User: Target, a RING-type domain-containing protein from Eumetazoa: MHIDMLMERRIKLEALNNHIICTICQGYLIDATTVTECLHTFCKSCLVKHLEENNTCPTCQQVIHQSHPLNYISFDRTMQDIVYKLVPELQDSEFLEQTTVVGYFPTP
Starting nanobody: EVQLVESGGGLVQAGGSLRLSCAASGSIFSLSINRWYRQAPGKQRELVASIFVTGNTEYVDSVKGRFTISRDNAENTLYLQMNSLKPEDTAVYYCWDFNPLRGTDDYWGQGTQVTVSS

Predicted starting complex, target first:
């Protein structure tokens, strides 16, 4: 594969994004939550909402648990820290959304 | 509280076009997944089109090439451009919003009627 400087940078960013993107919403991971058996990671809200109607991992379709799938997912602090280090602007965007939408710090 | 108001429905001849709009308050669409659903009389509500946080889009096979979902994040407005309409497209069309930052709740509009005459 021939890679110049711009192509190499693009490939590196794409490879990193594949690890820090939620496949349900296609945004960066928010409250990164990992299925403990298959180790696939999603936004907490996206995964919890998916599990309201399904009991499978959205990526690999493995059954997480027949009746209590929420007991087999957990917050992944390491993954979330990686996301924030790679996309530092994400914390600013999340803060703005949370303060605007929930009204704690209302927008004029 | 998110409120969604659809508009742009109506009666149109087969082969015609309509553009649906969904105006939102209390949501930031640039951080959301948005969808259009439809429900024909006596049938289950079905997904029509999705637009993801990245702006990527997906469509049910029956509308591919005829319908286009889009949104204006600055105006918090979701659109569905419907071309080459068929009588089978007759339904109430619903706007849908889900923002992962606000927990698991999703929100629905009240719907707008689309009727396609042959």
């Amino acid at each position: 594969m021939h890679i110049d400087m711009l192509m190499e940078r693009r490939i590196k960013l794409e490879a990193l994004n594949n690890h820090i993107i939620c496949t349900i919403c296609q945004g960066y991971l928010i409250d990164a939550t990992t299925v403990t058996e298959c180790l696939h990671t999603f936004c907490k809200s996206c995964l919890v909402k998916h599990l309201e109607e399904n009991n499978t991992c959205p990526t690999c379709q493995q059954v997480i648990h027949q009746s209590h799938p929420l007991n087999y997912i957990s917050f992944d602090r390491t993954m979330q820290d990686i996301v924030y280090k790679l996309v530092p602007e994400l914390q600013d965007s999340e803060f703005l959304e949370q303060t605007t939408v929930v009204g704690y710090f209302p927008t004029p | 509280e998110v409120q969604l108001v659809e508009s742009g429905g109506g009666l149109v001849q087969a082969g015609g076009s309509l553009r649906l709009s969904c105006a939102a308050s209390g949501s930031i669409f640039s951080l959301s997944i948005n969808r259009w659903y439809r429900q024909a009389p006596g049938k289950q509500r079905e997904l029509v089109a999705s637009i993801f946080v990245t702006g990527n889009t997906e469509y049910v096979d029956s509308v591919k090439g005829r319908f286009t979902i889009s949104r204006d994040n600055a105006e918090n407005t979701l659109y569905l451009q419907m071309n080459s309409l068929k009588p089978e497209d007759t339904a109430v069309y619903y706007c849908w919003d889900f923002n992962p930052l606000r927990g698991t709740d999703d929100y629905w509009g009240q719907g707008t009627q689309v009727t396609v005459s042959s």
Where do they meet?

Expert: In the starting model, the nanobody's CDR1 and CDR2 gather around the target's Cys25 and Gln26 loop. CDR3 lies against the target helix bearing Ser45, Cys46 and Lys49, and also reaches target Glu97. Numbering runs sequentially along each chain, without an antibody scheme. All structures and binding effects here are computed, and only experiments could confirm them.

User: Each step alters the binder's best design so far, the baseline. What does phenylalanine 98 to isoleucine do?

Expert: The modelled interface deteriorates sharply. Phe98, in CDR3, rests against target Ser45, Cys46 and Lys49, and the variant cannot be placed reliably. Isoleucine is also hydrophobic, but probably cannot cover that surface as a broad ring does.

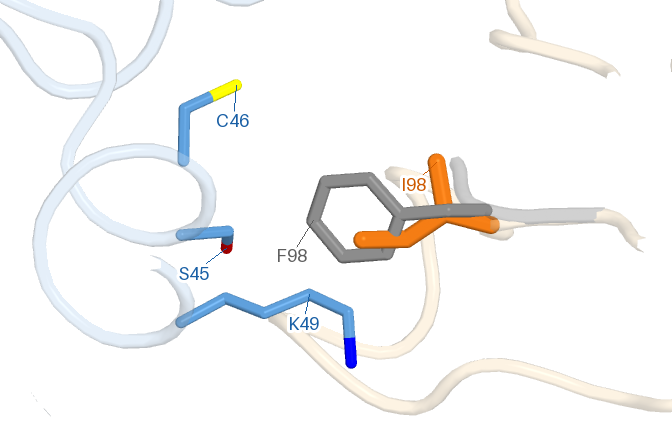
Phenylalanine 98 to isoleucine, overlaid on the baseline pose, with the old side chain gray, the new one orange and target Ser45, Cys46 and Lys49 blue. In every panel, a dashed line is a polar contact in that particular model; the discussion ignores those that don't recur across predictions.

User: And asparagine 99 to aspartate?

Expert: A large predicted loss, with no dependable pose. Asn99 in CDR3 hydrogen-bonds to target Glu97. Aspartate lacks the amide donor and brings a negative charge, which that glutamate would likely repel.

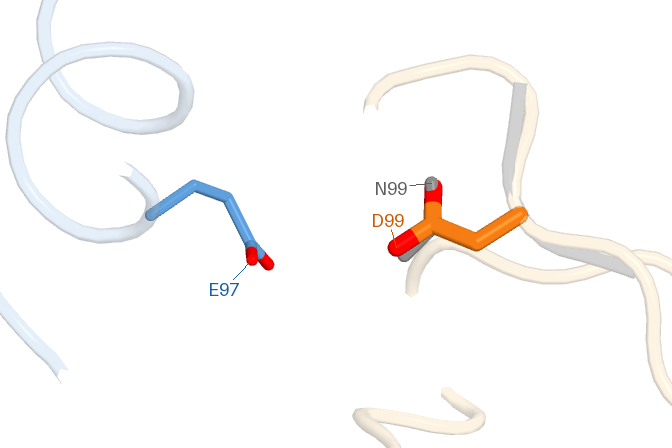
Asparagine 99 to aspartate, with target Glu97.

User: What about proline 100 to leucine with arginine 102 to isoleucine?

Expert: This CDR3 pair scores far below the baseline and leaves the binder's position uncertain. Pro100 touches target Cys25 and Cys46, and its backbone hydrogen-bonds to Ser45. Arg102 only grazes target Glu97 and Val101. Either substitution could be responsible.

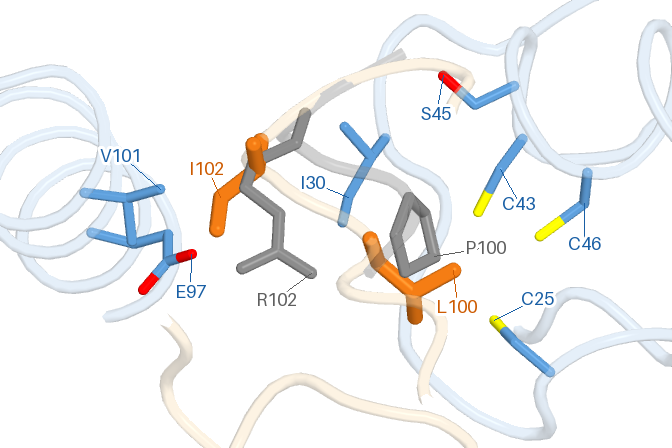
Proline 100 to leucine and arginine 102 to isoleucine, overlaid on the baseline pose near target Cys25, Cys46 and Glu97.

User: Glycine 103 to leucine?

Expert: It is predicted to be very harmful. Gly103 in CDR3 makes a backbone hydrogen bond to target Ser45, while the variant has no trustworthy pose. The loop may need glycine's flexibility or small size here.

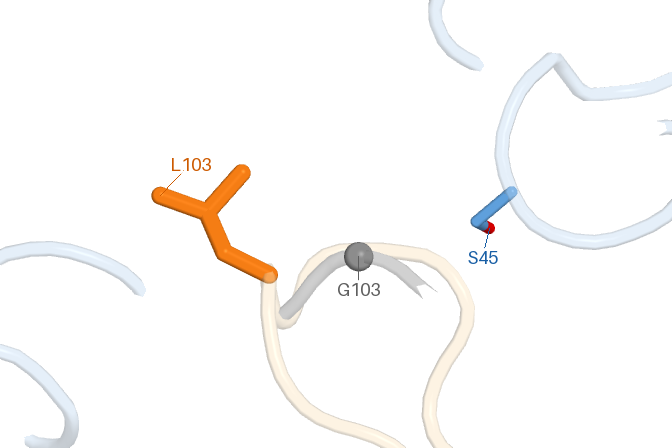
Glycine 103 to leucine, with target Ser45.

User: How does isoleucine 33 to valine fare?

Expert: The modelled interface improves, and Val33 enters the baseline. Both residues at this CDR1 position lean on target Cys25. Valine is a carbon smaller and similarly hydrophobic, but the contacts do not explain the gain.

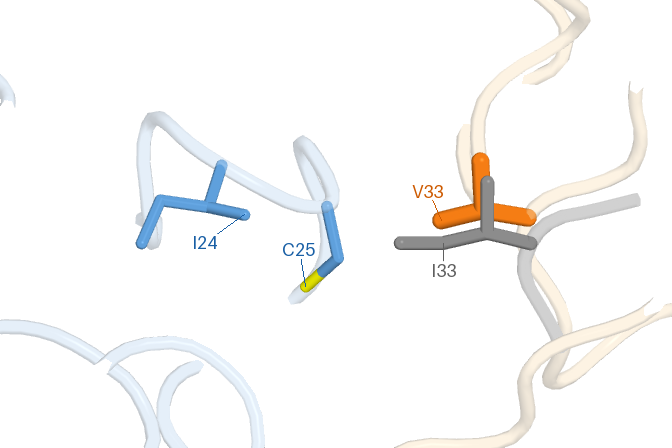
Isoleucine 33 to valine, with target Ile24 and Cys25.

User: Phenylalanine 98 to aspartate?

Expert: It scores far below the new baseline, without a credible pose. Although target Lys49 is nearby, a short carboxylate seems a poor replacement for a ring spread over that lysine, Ser45 and Cys46.

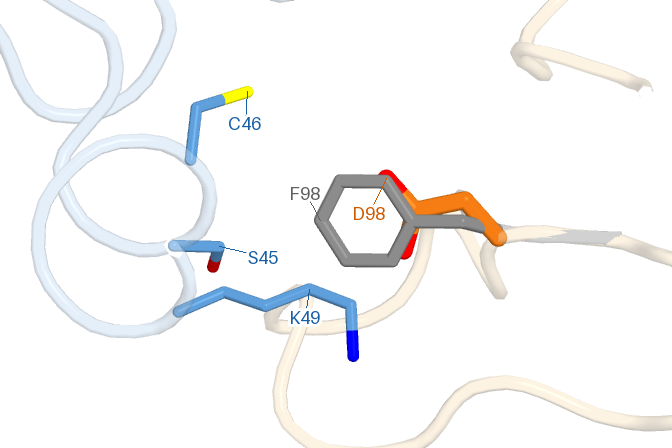
Phenylalanine 98 to aspartate, overlaid on the baseline pose by target Ser45, Cys46 and Lys49.

User: What happens with proline 100 to glutamate?

Expert: The predicted loss is large, and the pose becomes unreliable. In this baseline Pro100 nestles against target Cys25, Cys43 and Cys46, with its backbone bonded to Ser45. A negative charge may be poorly tolerated among those cysteines.

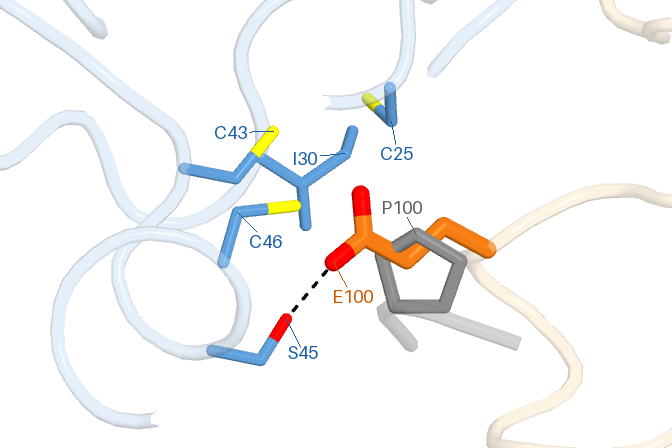
Proline 100 to glutamate, with target Cys25, Cys43, Ser45 and Cys46.

User: Glutamate 58 to methionine, together with phenylalanine 98 to aspartate?

Expert: The modelled interface deteriorates badly, with no convincing placement. Glu58 in CDR2 merely brushes target Gln26, whereas Phe98 covers the target helix. Asp98 alone already gives a large predicted loss, so this shows only that Met58 does not rescue it.

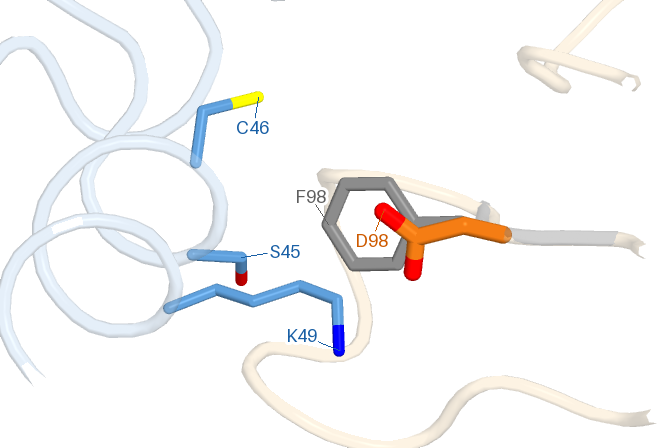
Phenylalanine 98 to aspartate, overlaid on the baseline pose by target Ser45, Cys46 and Lys49.

User: And threonine 54 to glutamate with proline 100 to leucine?

Expert: Together they are predicted to be very harmful, and no pose is dependable. Thr54 in CDR2 has only a faint contact with target Gln26, while Pro100 sits among the target's cysteines. Leu100 is suspect after appearing in another losing pair, but neither step isolates it.

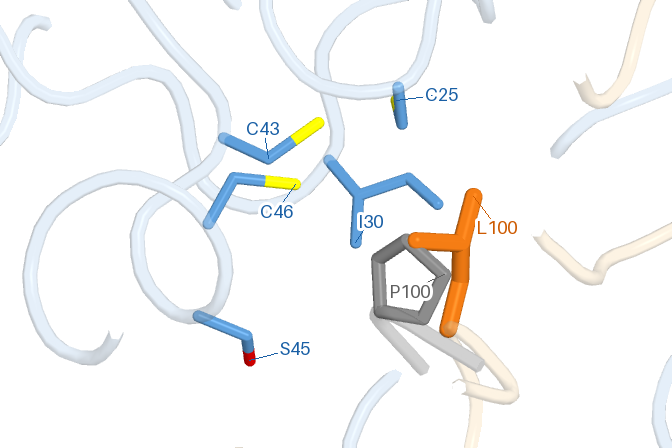
Proline 100 to leucine, overlaid on the baseline pose by target Cys25, Cys43 and Cys46.

User: Leucine 31 to valine plus threonine 104 to asparagine?

Expert: This scores far below the baseline, and the binder shifts. Neither residue at CDR1 position 31 holds a steady contact. Thr104 in CDR3 touches target Ser45, Val48 and Lys49, with a backbone hydrogen bond to the lysine. Asn104 keeps only Val48 and adds a hydrogen bond to target Glu52. Losing that hold on the helix is a plausible cause, though Val31 may contribute.

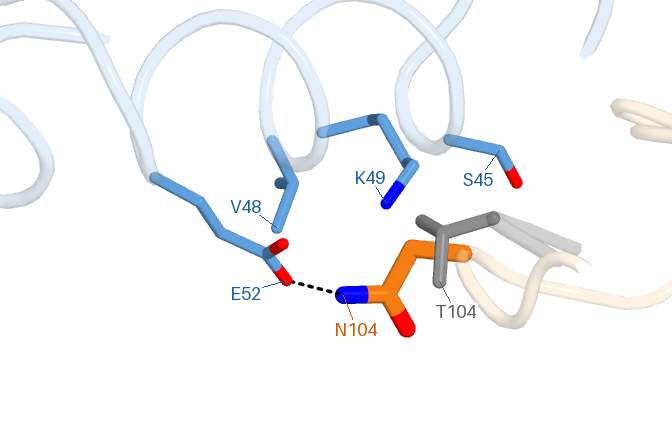
Threonine 104 to asparagine, with target Ser45, Val48, Lys49 and Glu52.

User: What about phenylalanine 52 to leucine with threonine 104 to glutamine?

Expert: A large predicted loss, leaving the pose unresolved. Phe52 in CDR2 lies against target Cys25 and Gln26, and Thr104 against the helix. Removing the ring and lengthening the threonine could each disturb the fit, and this step cannot separate them.

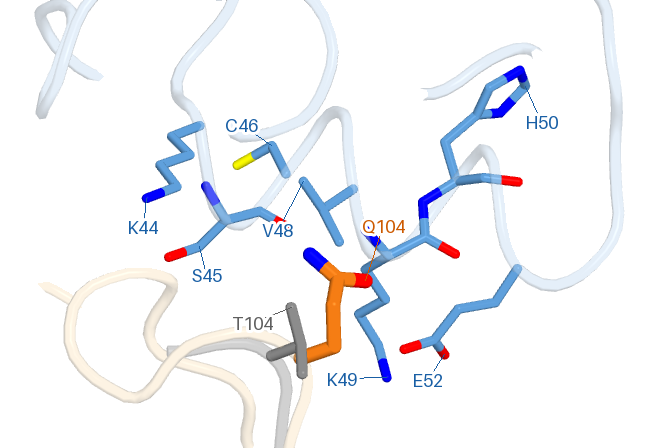
Threonine 104 to glutamine, overlaid on the baseline pose by target Ser45, Val48 and Lys49.

User: How does glycine 103 to leucine do with Val33 in place?

Expert: The modelled interface again deteriorates sharply. Leu103 only skims target Ser45, losing glycine's hydrogen bond. Its neighbour Thr104 loses contact with target Ser45 and Val48, along with its backbone bond to Lys49. Binder Phe52 picks up target Ile24, but the bulky leucine appears to unseat this stretch of CDR3.

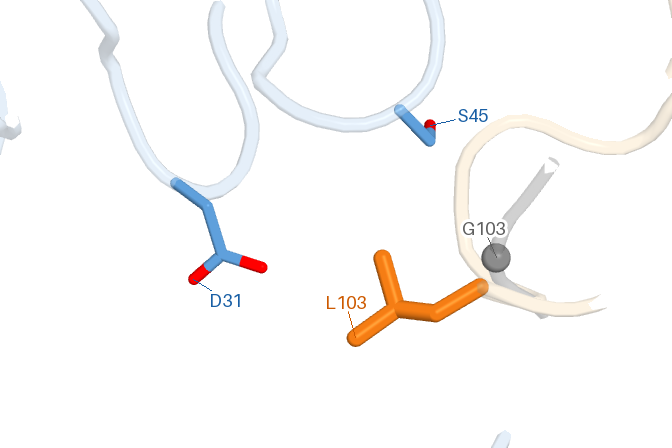
Glycine 103 to leucine, with target Asp31 and Ser45.

User: Leucine 31 to glutamine with proline 100 to arginine?

Expert: This is a predicted gain, and both join the baseline. Gln31 reaches target Phe105, where leucine had no stable partner. Arg100 keeps the Cys25 contact and the backbone bond to Ser45, trades Cys43 and Cys46 for target Gly27 and Ile30, and hydrogen-bonds to the backbone of target Tyr28. Arginine's long stem and donor-rich tip may suit this spot, though the credit cannot be divided. Binder Ile28 also gains contact with target Val101, while binder Gly103 loses its bond to Ser45 and Thr104 its contact with that serine.

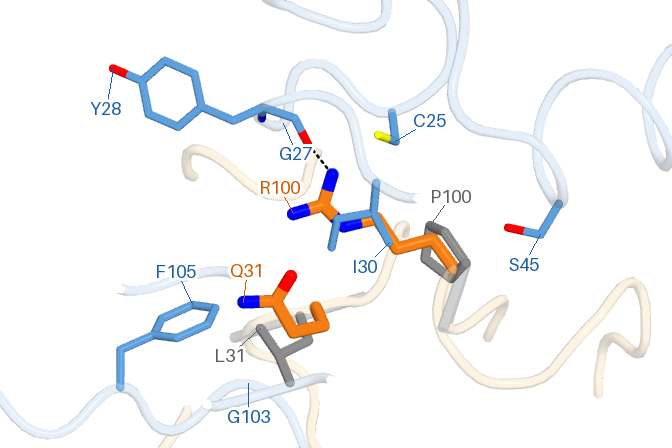
Proline 100 to arginine and leucine 31 to glutamine, with target Cys25, Tyr28, Ile30 and Phe105.

User: Glycine 103 to alanine?

Expert: It scores below the baseline. Binder Gly103 now just brushes target Ser45, and alanine makes no lasting contact. Since even a methyl group costs something, glycine probably matters for the loop's shape.

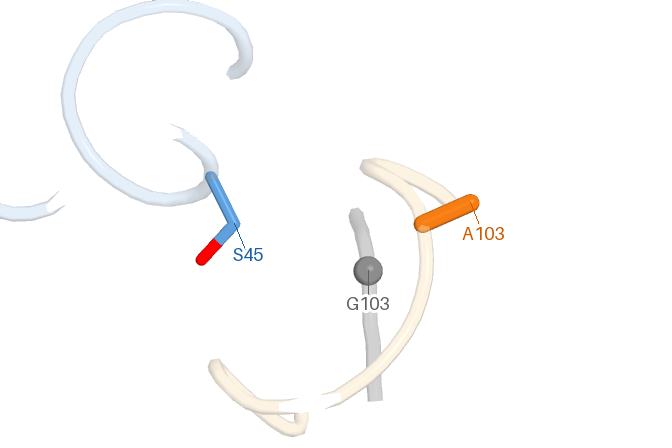
Glycine 103 to alanine, with target Ser45.

User: What if we go back, valine 33 to isoleucine?

Expert: It is predicted to be harmless but no better, so Val33 stays. Isoleucine keeps target Cys25 and also touches Ile24. Valine's earlier advantage may depend on the surrounding sequence.

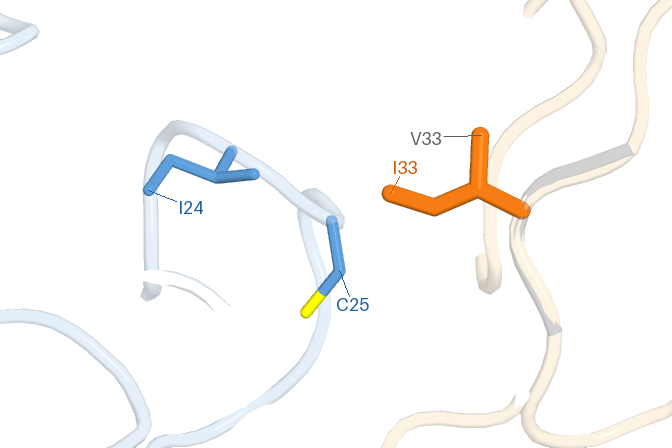
Valine 33 to isoleucine by target Ile24 and Cys25, with the old binder overlaid on the new pose.

User: Threonine 54 to asparagine?

Expert: The modelled interface improves, and Asn54 is carried forward. Threonine only rests against target Gln26 in this baseline, while asparagine both touches it and hydrogen-bonds to it. Two amides can pair well, which likely explains the gain, even though binder Ile28 loses target Val101.

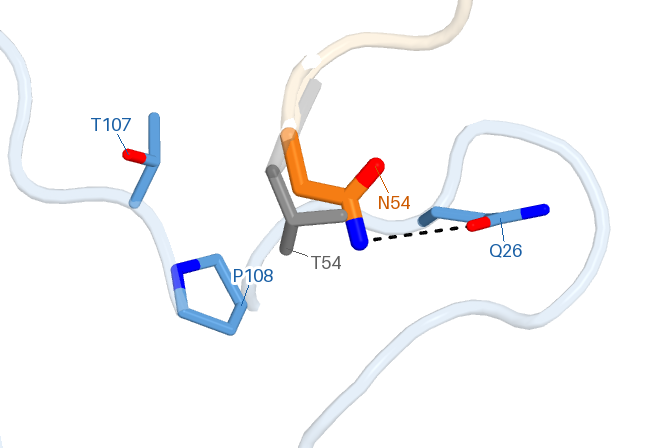
Threonine 54 to asparagine, with target Gln26, Thr107 and Pro108.

User: Glutamine 31 to phenylalanine with valine 33 to aspartate?

Expert: The pair is predicted to be very harmful, with no reliable placement. Gln31 meets target Phe105, and Val33 meets target Cys25. Burying an acid beside that cysteine could be costly, but the new ring might also fit poorly.

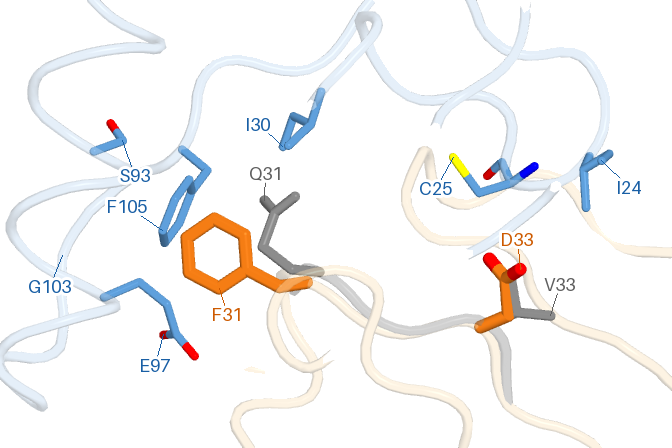
Glutamine 31 to phenylalanine and valine 33 to aspartate, overlaid on the baseline pose near target Cys25 and Phe105.

User: And phenylalanine 52 to valine?

Expert: A predicted loss. Valine still touches target Cys25 and Gln26, but binder Asn54 and Asn56 lose their hydrogen bonds to Gln26, and binder Leu101 parts from target Glu97. The ring may help hold those neighbours in position.

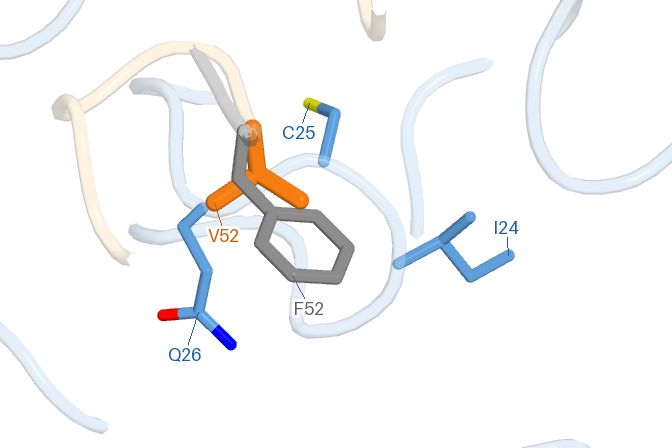
Phenylalanine 52 to valine by target Cys25 and Gln26, with the old binder overlaid on the new pose.

User: Phenylalanine 52 to leucine on its own?

Expert: It scores below the baseline too. Leucine keeps target Gln26 but loses Cys25, and the pose moves. Binder Gln31 and Leu101 both leave target Phe105, and Leu101 also leaves Glu97. Neither aliphatic replacement seems to seat the binder as the ring does.

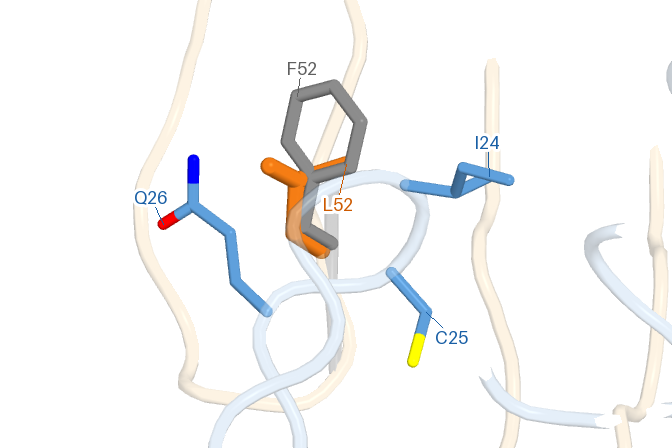
Phenylalanine 52 to leucine, with target Ile24, Cys25 and Gln26.

User: Which design is best overall?

Expert: The one with Gln31, Val33, Asn54 and Arg100. It scores far above the start, and its modelled interface is confident.
Final sequence: EVQLVESGGGLVQAGGSLRLSCAASGSIFSQSVNRWYRQAPGKQRELVASIFVNGNTEYVDSVKGRFTISRDNAENTLYLQMNSLKPEDTAVYYCWDFNRLRGTDDYWGQGTQVTVSS

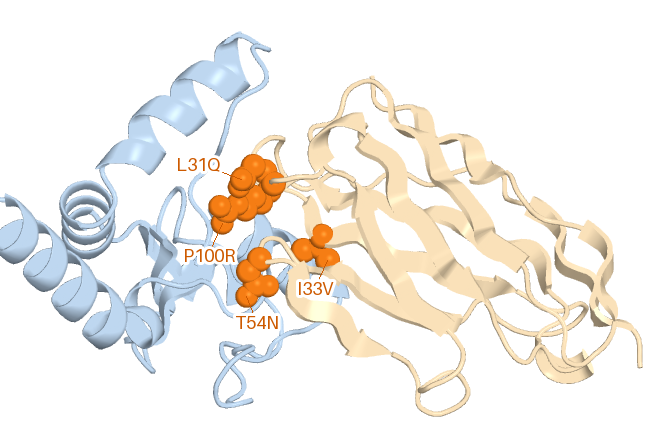
The final complex, with the target pale blue, the binder pale orange and the side chains that differ from the start as orange spheres.

User: So what does this target want from a binder?

Expert: Around the target's Cys25 and Gln26 loop, the predictions favor an aromatic ring at binder position 52, valine or isoleucine at 33, and asparagine at 54, which joins Asn56 in hydrogen-bonding to Gln26. Binder Val53 adds a backbone bond to Cys25. They also favor Arg100, reaching the target's Tyr28 backbone, in combination with Gln31 against target Phe105.

Along the target helix, they favor keeping binder Phe98, a flexible Gly103 and probably the compact Thr104, whose replacements appear only in pairs. Binder Asp106 forms a salt bridge with target Lys49, and the hydrophobic Leu101 touches target Ile30, Glu97 and Phe105, though no step tests either.

The predictions argue against acids at binder positions 98, 99 and 100, against adding a side chain at 103, and against trading either phenylalanine, 52 or 98, for a smaller aliphatic residue.